Designing a minibinder against Rhizobium orotate phosphoribosyltransferase

The target was orotate phosphoribosyltransferase from Rhizobium, possibly a single domain of it.

Target sequence: MAELIPAETEILAGLELGGIPLVTAISLEIGLPAAFVRKEAKTYGTCRAIEGQNVSGRRVTFIEDVITTGGAVKDAYHLALGEHAHILAVVCAIWRGDGAPTIQGLPELSVLPVYTKADLENAR

Starting binder sequence: MSEEERRRYVANLSELPREDARRAIEAARRHYGKDELREILRVAREEGAPAYIIELLEEEIAR

Predicted starting complex, target first:
Amino acid sequence: MAELIPAETEILAGLELGGIPLVTAISLEIGLPAAFVRKEAKTYGTCRAIEGQNVSGRRVTFIEDVITTGGAVKDAYHLALGEHAHILAVVCAIWRGDGAPTIQGLPELSVLPVYTKADLENAR
Amino acid sequence: MSEEERRRYVANLSELPREDARRAIEAARRHYGKDELREILRVAREEGAPAYIIELLEEEIAR
């Protein structure tokens, strides 16, 4: 998984609960700082987009566990864009979407899976 | 948070060395709170997670 991370990456960002152990391990392995994307605002009415790192002006790679529809990635992309981050790719352990790995509505974002749904079905 | 997502978190967490797991647990507490961490601990016990994972979860909840 770490070998798929673009070399230009400055910050790794974990997108959901299942991604937190992954982004943490990769961060410690390759020495890049880790950020964490908060899914929902608290009842205070203030949304926190990305926690742990200041991503403004930085090259960021998202880390996800499983992508099915890509909704979480799309939400995180728009949040990170609002923070002026440069999103290089999303790396995931498993792509479970239909067809080629891409996020509907975000064809410009590279999706780099370790395994696709087809890979899992062919592997025994 | 779904039960399936909690099970995946526990499974991924159980693959980490103690120090990495500690950091991942701290991150989960910061971003999802102690109530979610208690649910994660419940799932970890049900799934039979390694003892050091249970210990780390209990420690972080106690803070």

None of these binders was made or assayed, so every structure and binding effect described here is a computed prediction.

The first step, R8K with L16D, was predicted to diminish binding. It exchanged one positive side chain for another in the binder's first helix and put an acid in place of a loop leucine. Neither the start nor the variant had a reliable pose, so contacts could not explain the drop. The start remained the current lead.

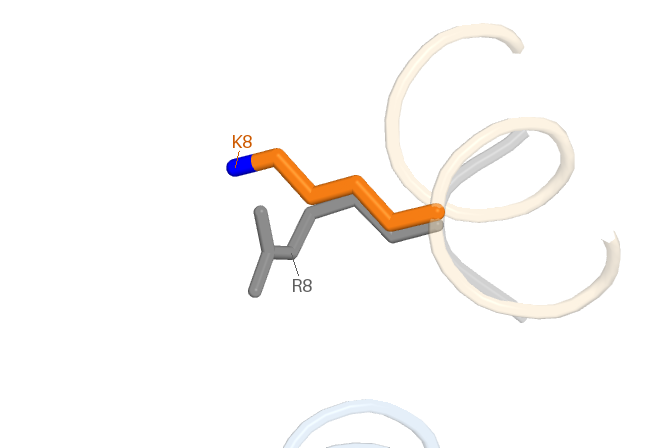
R8K, with no target residue near enough to draw; close-ups show old side chains in gray, new ones in orange and target residues in blue. In every panel, a dashed line is a polar contact in that particular model; the text counts only contacts that most of the models share.

D20K and H31F, both in the second helix, were predicted to boost binding, and the variant became the current lead. The binder now took up a definite pose, with K20 against target A25 and L28, and F31 against target F36, E51 and G52. Lysine's long hydrocarbon stem and phenylalanine's nonpolar ring plausibly suited these surfaces better than aspartate and histidine, though their separate contributions were unknown.

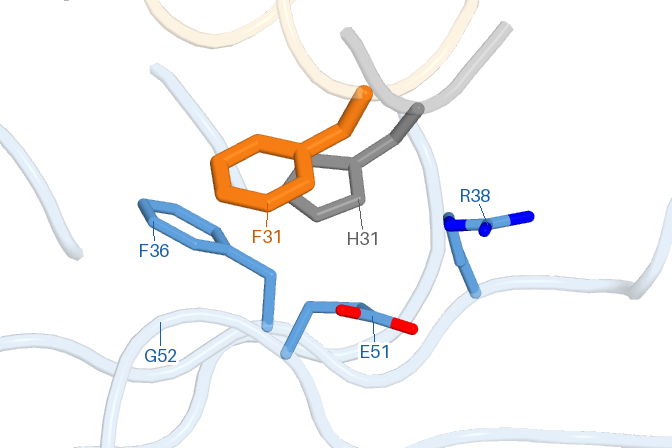
H31F with target F36, R38, E51 and G52.

Predicted binding was essentially unchanged by E36Q, in the third helix, and it was not kept. The glutamate had only grazed target L17, and the glutamine made no lasting contact, while binder L13 settled against target P21. The charge at position 36 apparently mattered little.

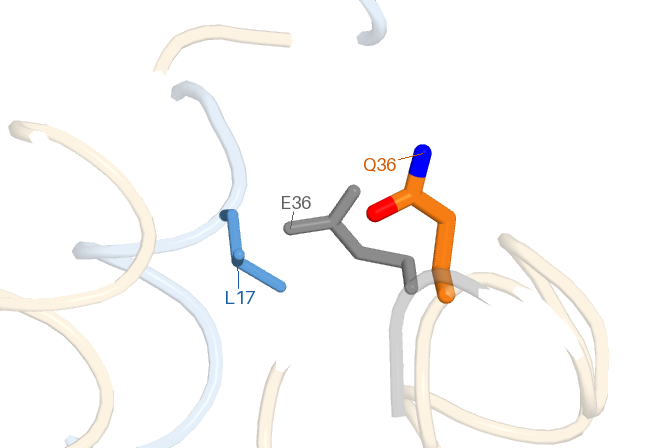
E36Q with target L17.

Pairing M1Y with K20S was predicted to diminish binding, and the pair was dropped. The terminal methionine had rested on target L17 and the lysine on target A25 and L28, but the variant had no dependable pose. Serine may have been too short to cover the lysine's patch, though the tyrosine could also have contributed.

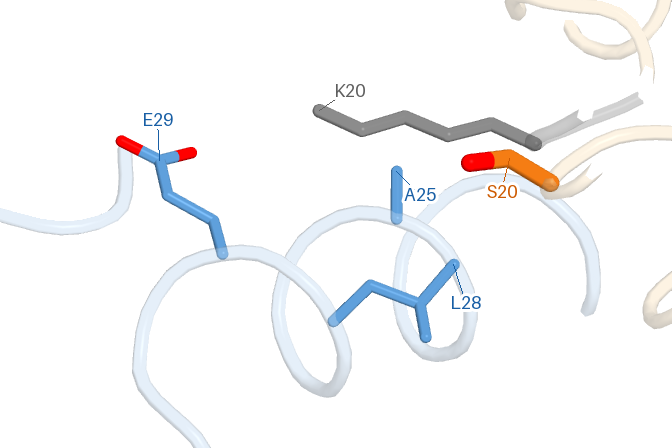
K20S with target A25, L28 and E29.

A large loss of predicted binding followed K20Q with A24R, and both were discarded. The pose became uncertain. Besides giving up the lysine on target A25 and L28, this step put a long, charged side chain where a small alanine had fitted against target P21 and T24, which probably caused crowding.

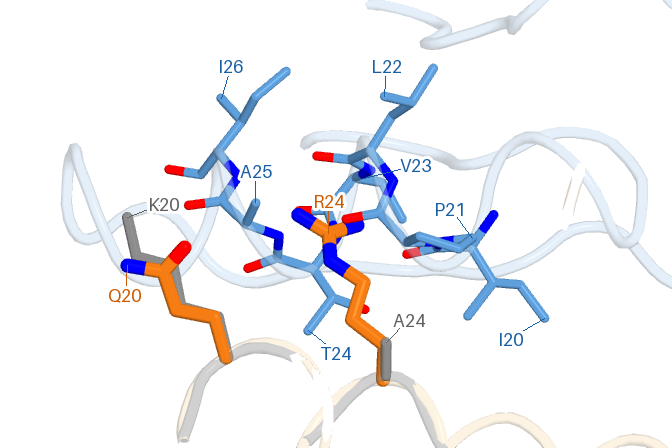
A24R and K20Q with target I20, P21, T24, A25 and their neighbors.

On its own, L13W was predicted to diminish binding sharply, so leucine stayed. This first-helix residue had only brushed target P21, yet with tryptophan the binder could no longer be placed reliably. The bulky ring may have disturbed either the interface or the binder's own packing.

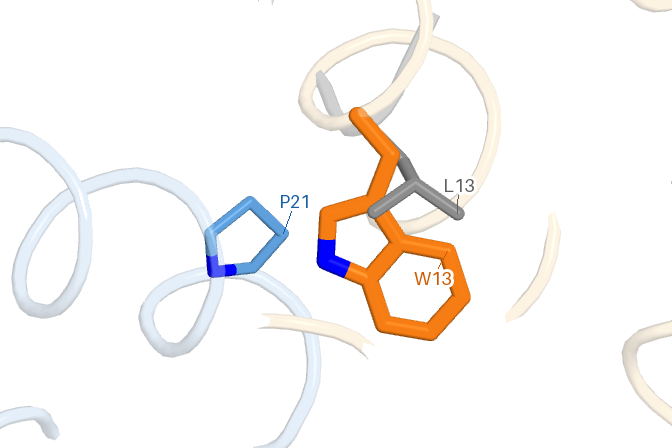
L13W with target P21.

The next step combined E5Y and A27L, which were predicted to diminish binding and were set aside. In the first helix, E5 had sat near the like-charged target E16, and in the second, A27 had lain against target F36. No clear pose survived. Any relief of repulsion may have been outweighed by the bulk of the new side chains.

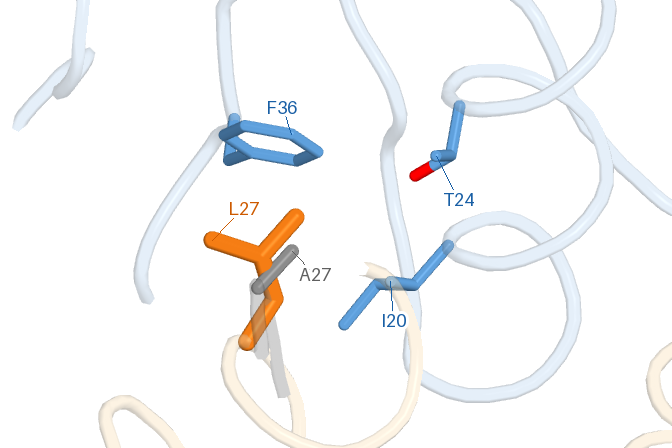
A27L with target I20, T24 and F36.

K20R was predicted to diminish binding and was not adopted. Arginine preserved the positive charge, but the pose that had held lysine against target A25 and L28 became unreliable. Charge alone was evidently insufficient, and lysine's slimmer end may have fitted better than a broad guanidinium group.

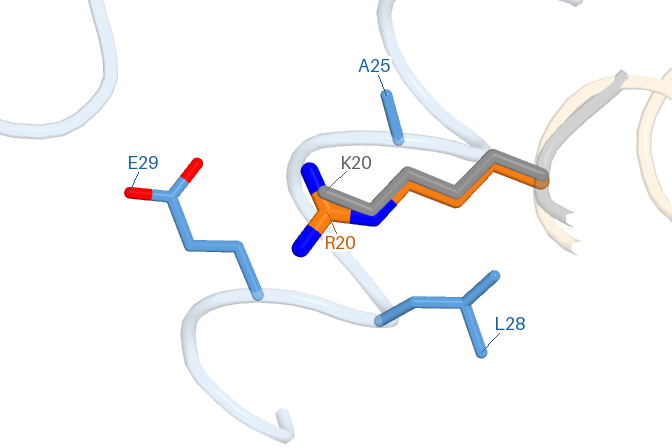
K20R with target A25, L28 and E29.

With K20D and F31E, predicted binding fell, and the current lead stood. Acids replaced both the lysine on target A25 and L28 and the ring on target F36, E51 and G52, leaving no settled pose. Lost nonpolar contact was a likely cause, perhaps along with repulsion from target E29 and E51.

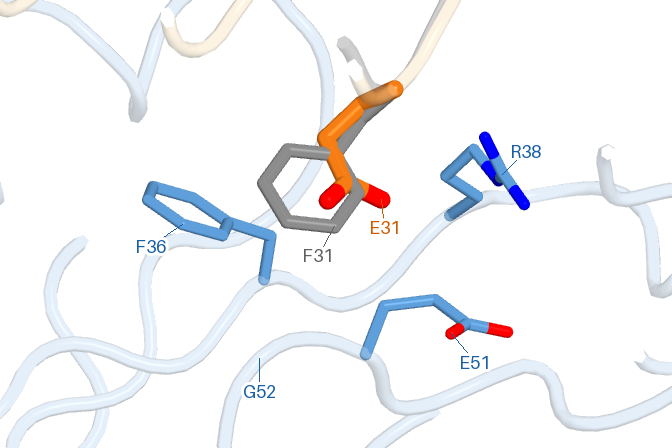
F31E with target F36, R38, E51 and G52.

P17E together with K20D was also predicted to diminish binding, and neither was retained. The binder's loop proline had made no consistent target contact, whereas K20 had lain on target A25 and L28. The loss of a dependable pose fitted a preference for lysine, although removing proline could also have loosened the loop.

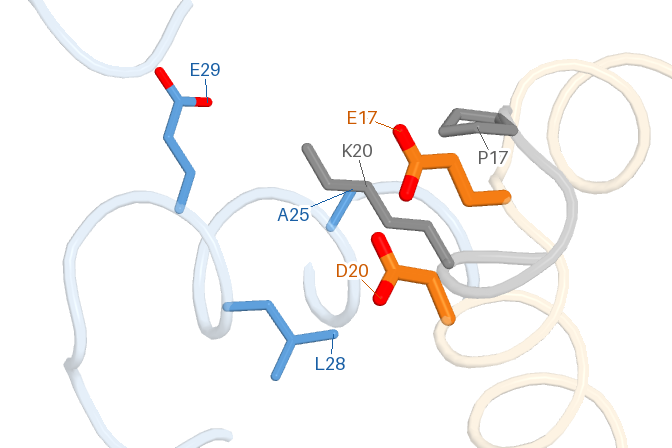
K20D and P17E with target A25, L28 and E29.

E5N left predicted binding about where it was and was not carried forward. It removed the negative charge beside target E16, the asparagine lightly touched target L17, and binder Y32 gained a hydrogen bond to the L17 backbone. The repulsion thus seemed to have cost little.

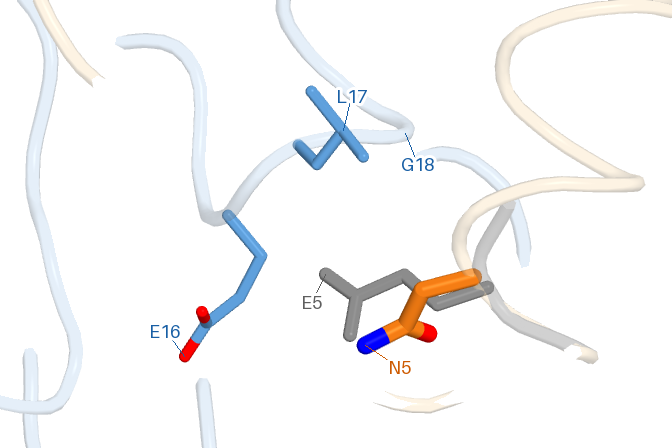
E5N with target E16, L17 and G18.

Combining E5K with K20V was predicted to diminish binding, so the current lead was unchanged. Lysine at position 5 could in principle have attracted target E16, but no reliable pose emerged. Valine, though nonpolar, may have lacked the reach of K20 across target A25 and L28.

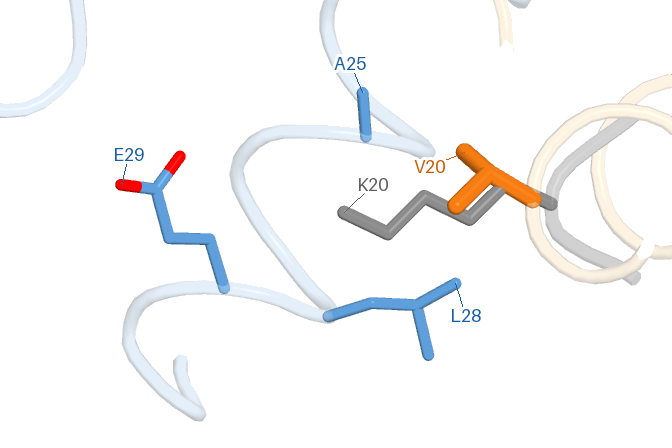
K20V with target A25, L28 and E29.

R8K with L16Y brought a steep fall in predicted binding and was rejected. In the current lead, R8 formed a salt bridge with target D65 and L16 leaned on target P21, while the variant's placement was uncertain. The shorter lysine might have bridged less well, or tyrosine might have been too large for the loop position.

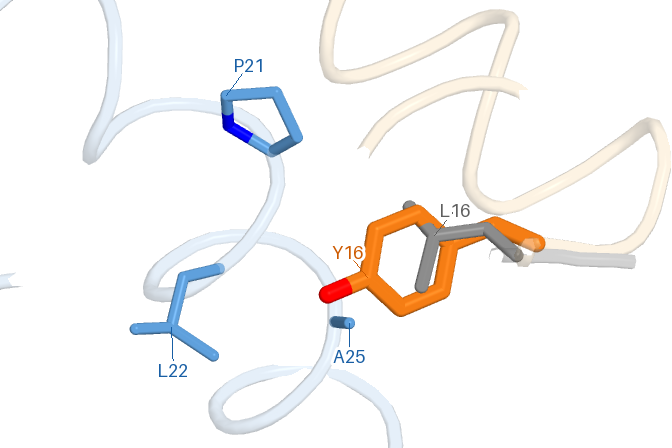
L16Y with target P21, L22 and A25.

Y9F and A11R, both in the first helix, were predicted to boost binding greatly, making this variant the current lead. F9 covered target L17, I20 and P21 as tyrosine had, and R11, like alanine, made no steady contact. Nearby, binder E5 traded its like-charge encounter for packing against target E16 and a hydrogen bond to the G18 backbone, and binder R8 also met G18. Shedding a hydroxyl beside a nonpolar patch may have seated the helix better, but the credit could not be divided between the replacements.

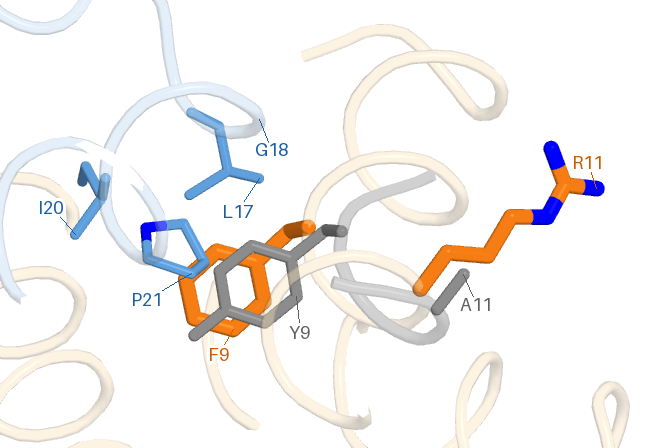
Y9F and A11R with target L17, G18, I20 and P21.

L16W with F31V was predicted to diminish binding heavily and went no further. L16 had touched target P21 and A25, while F31 had lain against target F36, E51 and G52 and hydrogen-bonded through its backbone to target R38. The variant lacked a trustworthy pose. Tryptophan may have overfilled one site, and valine underfilled the other.

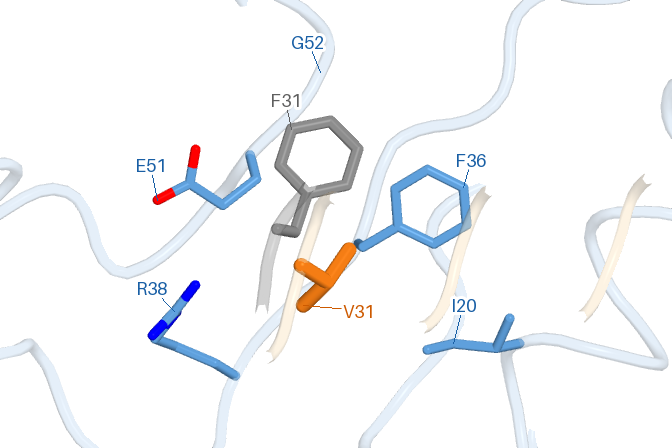
F31V with target I20, F36, R38, E51 and G52.

Predicted binding dropped sharply with L13F and R30E, which were discarded, and the pose again became uncertain. L13 had rested on target P21, whereas R30, in the second helix, had no stable contact. As with tryptophan, an aromatic ring at position 13 may have fitted poorly, though the charge reversal could have added to the loss.

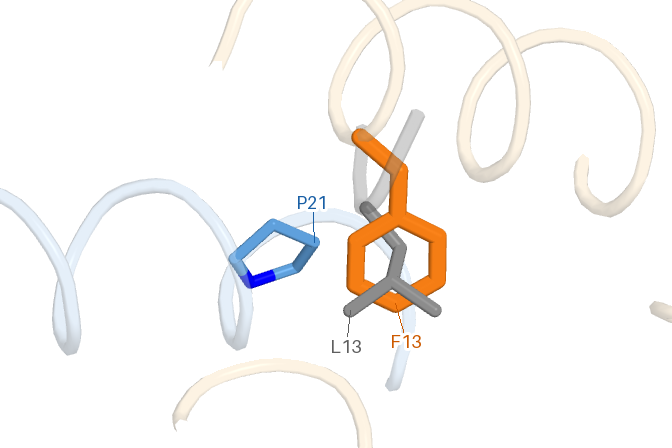
L13F with target P21.

R6Q and A24I together were predicted to diminish binding by a wide margin and were not kept. R6, in the first helix, had only skimmed target L17, while A24 had nestled against target P21 and T24. No firm pose remained. Since both larger residues tried at position 24 accompanied large losses, lack of room seemed the likelier cause.

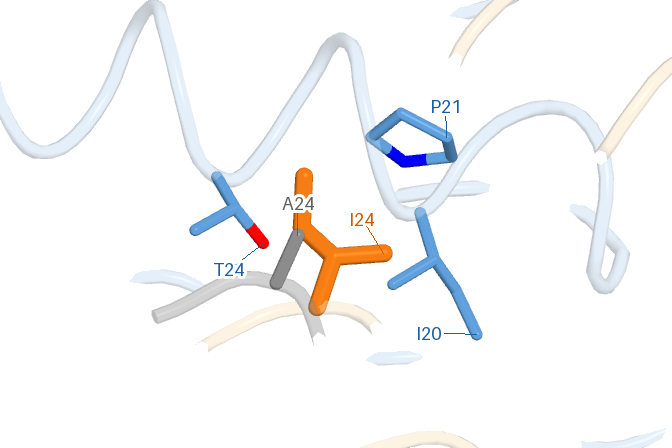
A24I with target I20, P21 and T24.

E36D alone was predicted to diminish binding severely, so glutamate stayed. The aspartate exchanged a faint contact with target L17 for a salt bridge to target K42. Meanwhile binder E5 lost its packing on target E16 and its bond to the G18 backbone, returning to a like-charge encounter, and binder R8 lost its salt bridge to target E64 while packing against D65. The shorter acid may have gained its partner by shifting the binder at the first helix's expense.

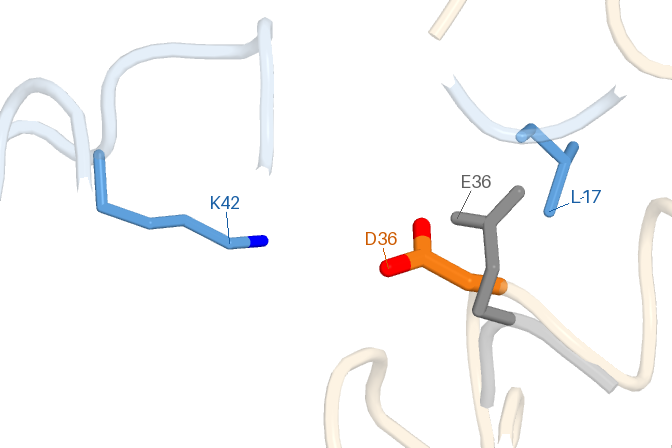
E36D with target L17 and K42.

M1S was predicted to boost binding and became the current lead. Methionine had lain on target L17, and serine made no lasting contact, but binder E36 now packed against L17. The smaller terminal residue may have let the binder settle differently, though the contacts explained the gain only in part.

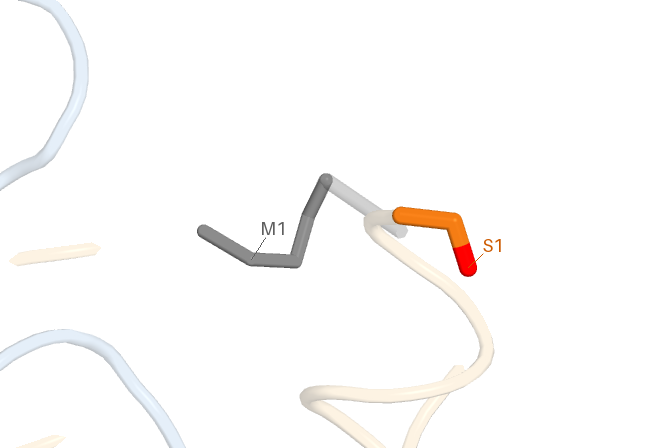
M1S, with no target residue near enough to draw.

That variant was the best overall. It carried M1S, Y9F, A11R, D20K and H31F, had a confidently modelled interface, and was predicted to bind far better than the start.

Final binder sequence: SSEEERRRFVRNLSELPREKARRAIEAARRFYGKDELREILRVAREEGAPAYIIELLEEEIAR

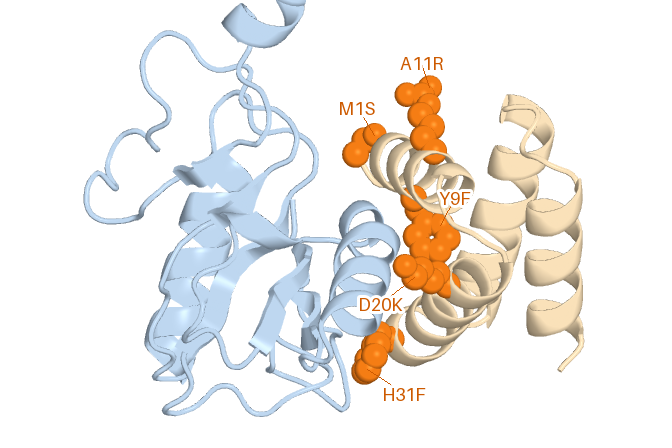
The final complex, with the target in pale blue, the binder in pale orange and side chains that differ from the start as orange spheres.

For this target, the predictions favored nonpolar coverage of the helical surface from L17 to L28. Binder F9 covered target L17, I20 and P21, and leucines at 13 and 16 met P21. Lysine at 20 lay on target A25 and L28, and phenylalanine at 31 reached the patch around target F36. Small alanines at 24 and 27 appeared to allow a close approach, while binder Y32, E36 and I40 gathered around target L17. Polar support came from binder R8 bridging to target E64 and D65, and from binder E5, N12 and Y32 bonding to the target backbone at G18 or L17.

The predictions disfavored aromatic rings at binder positions 13 and 16, larger residues at 24 and 27, an acid or valine at 31, and every alternative tried for K20. They also disfavored aspartate at 36, despite its salt bridge. Of these, only L13W, K20R and E36D were examined alone, so the other preferences were inferred from paired replacements.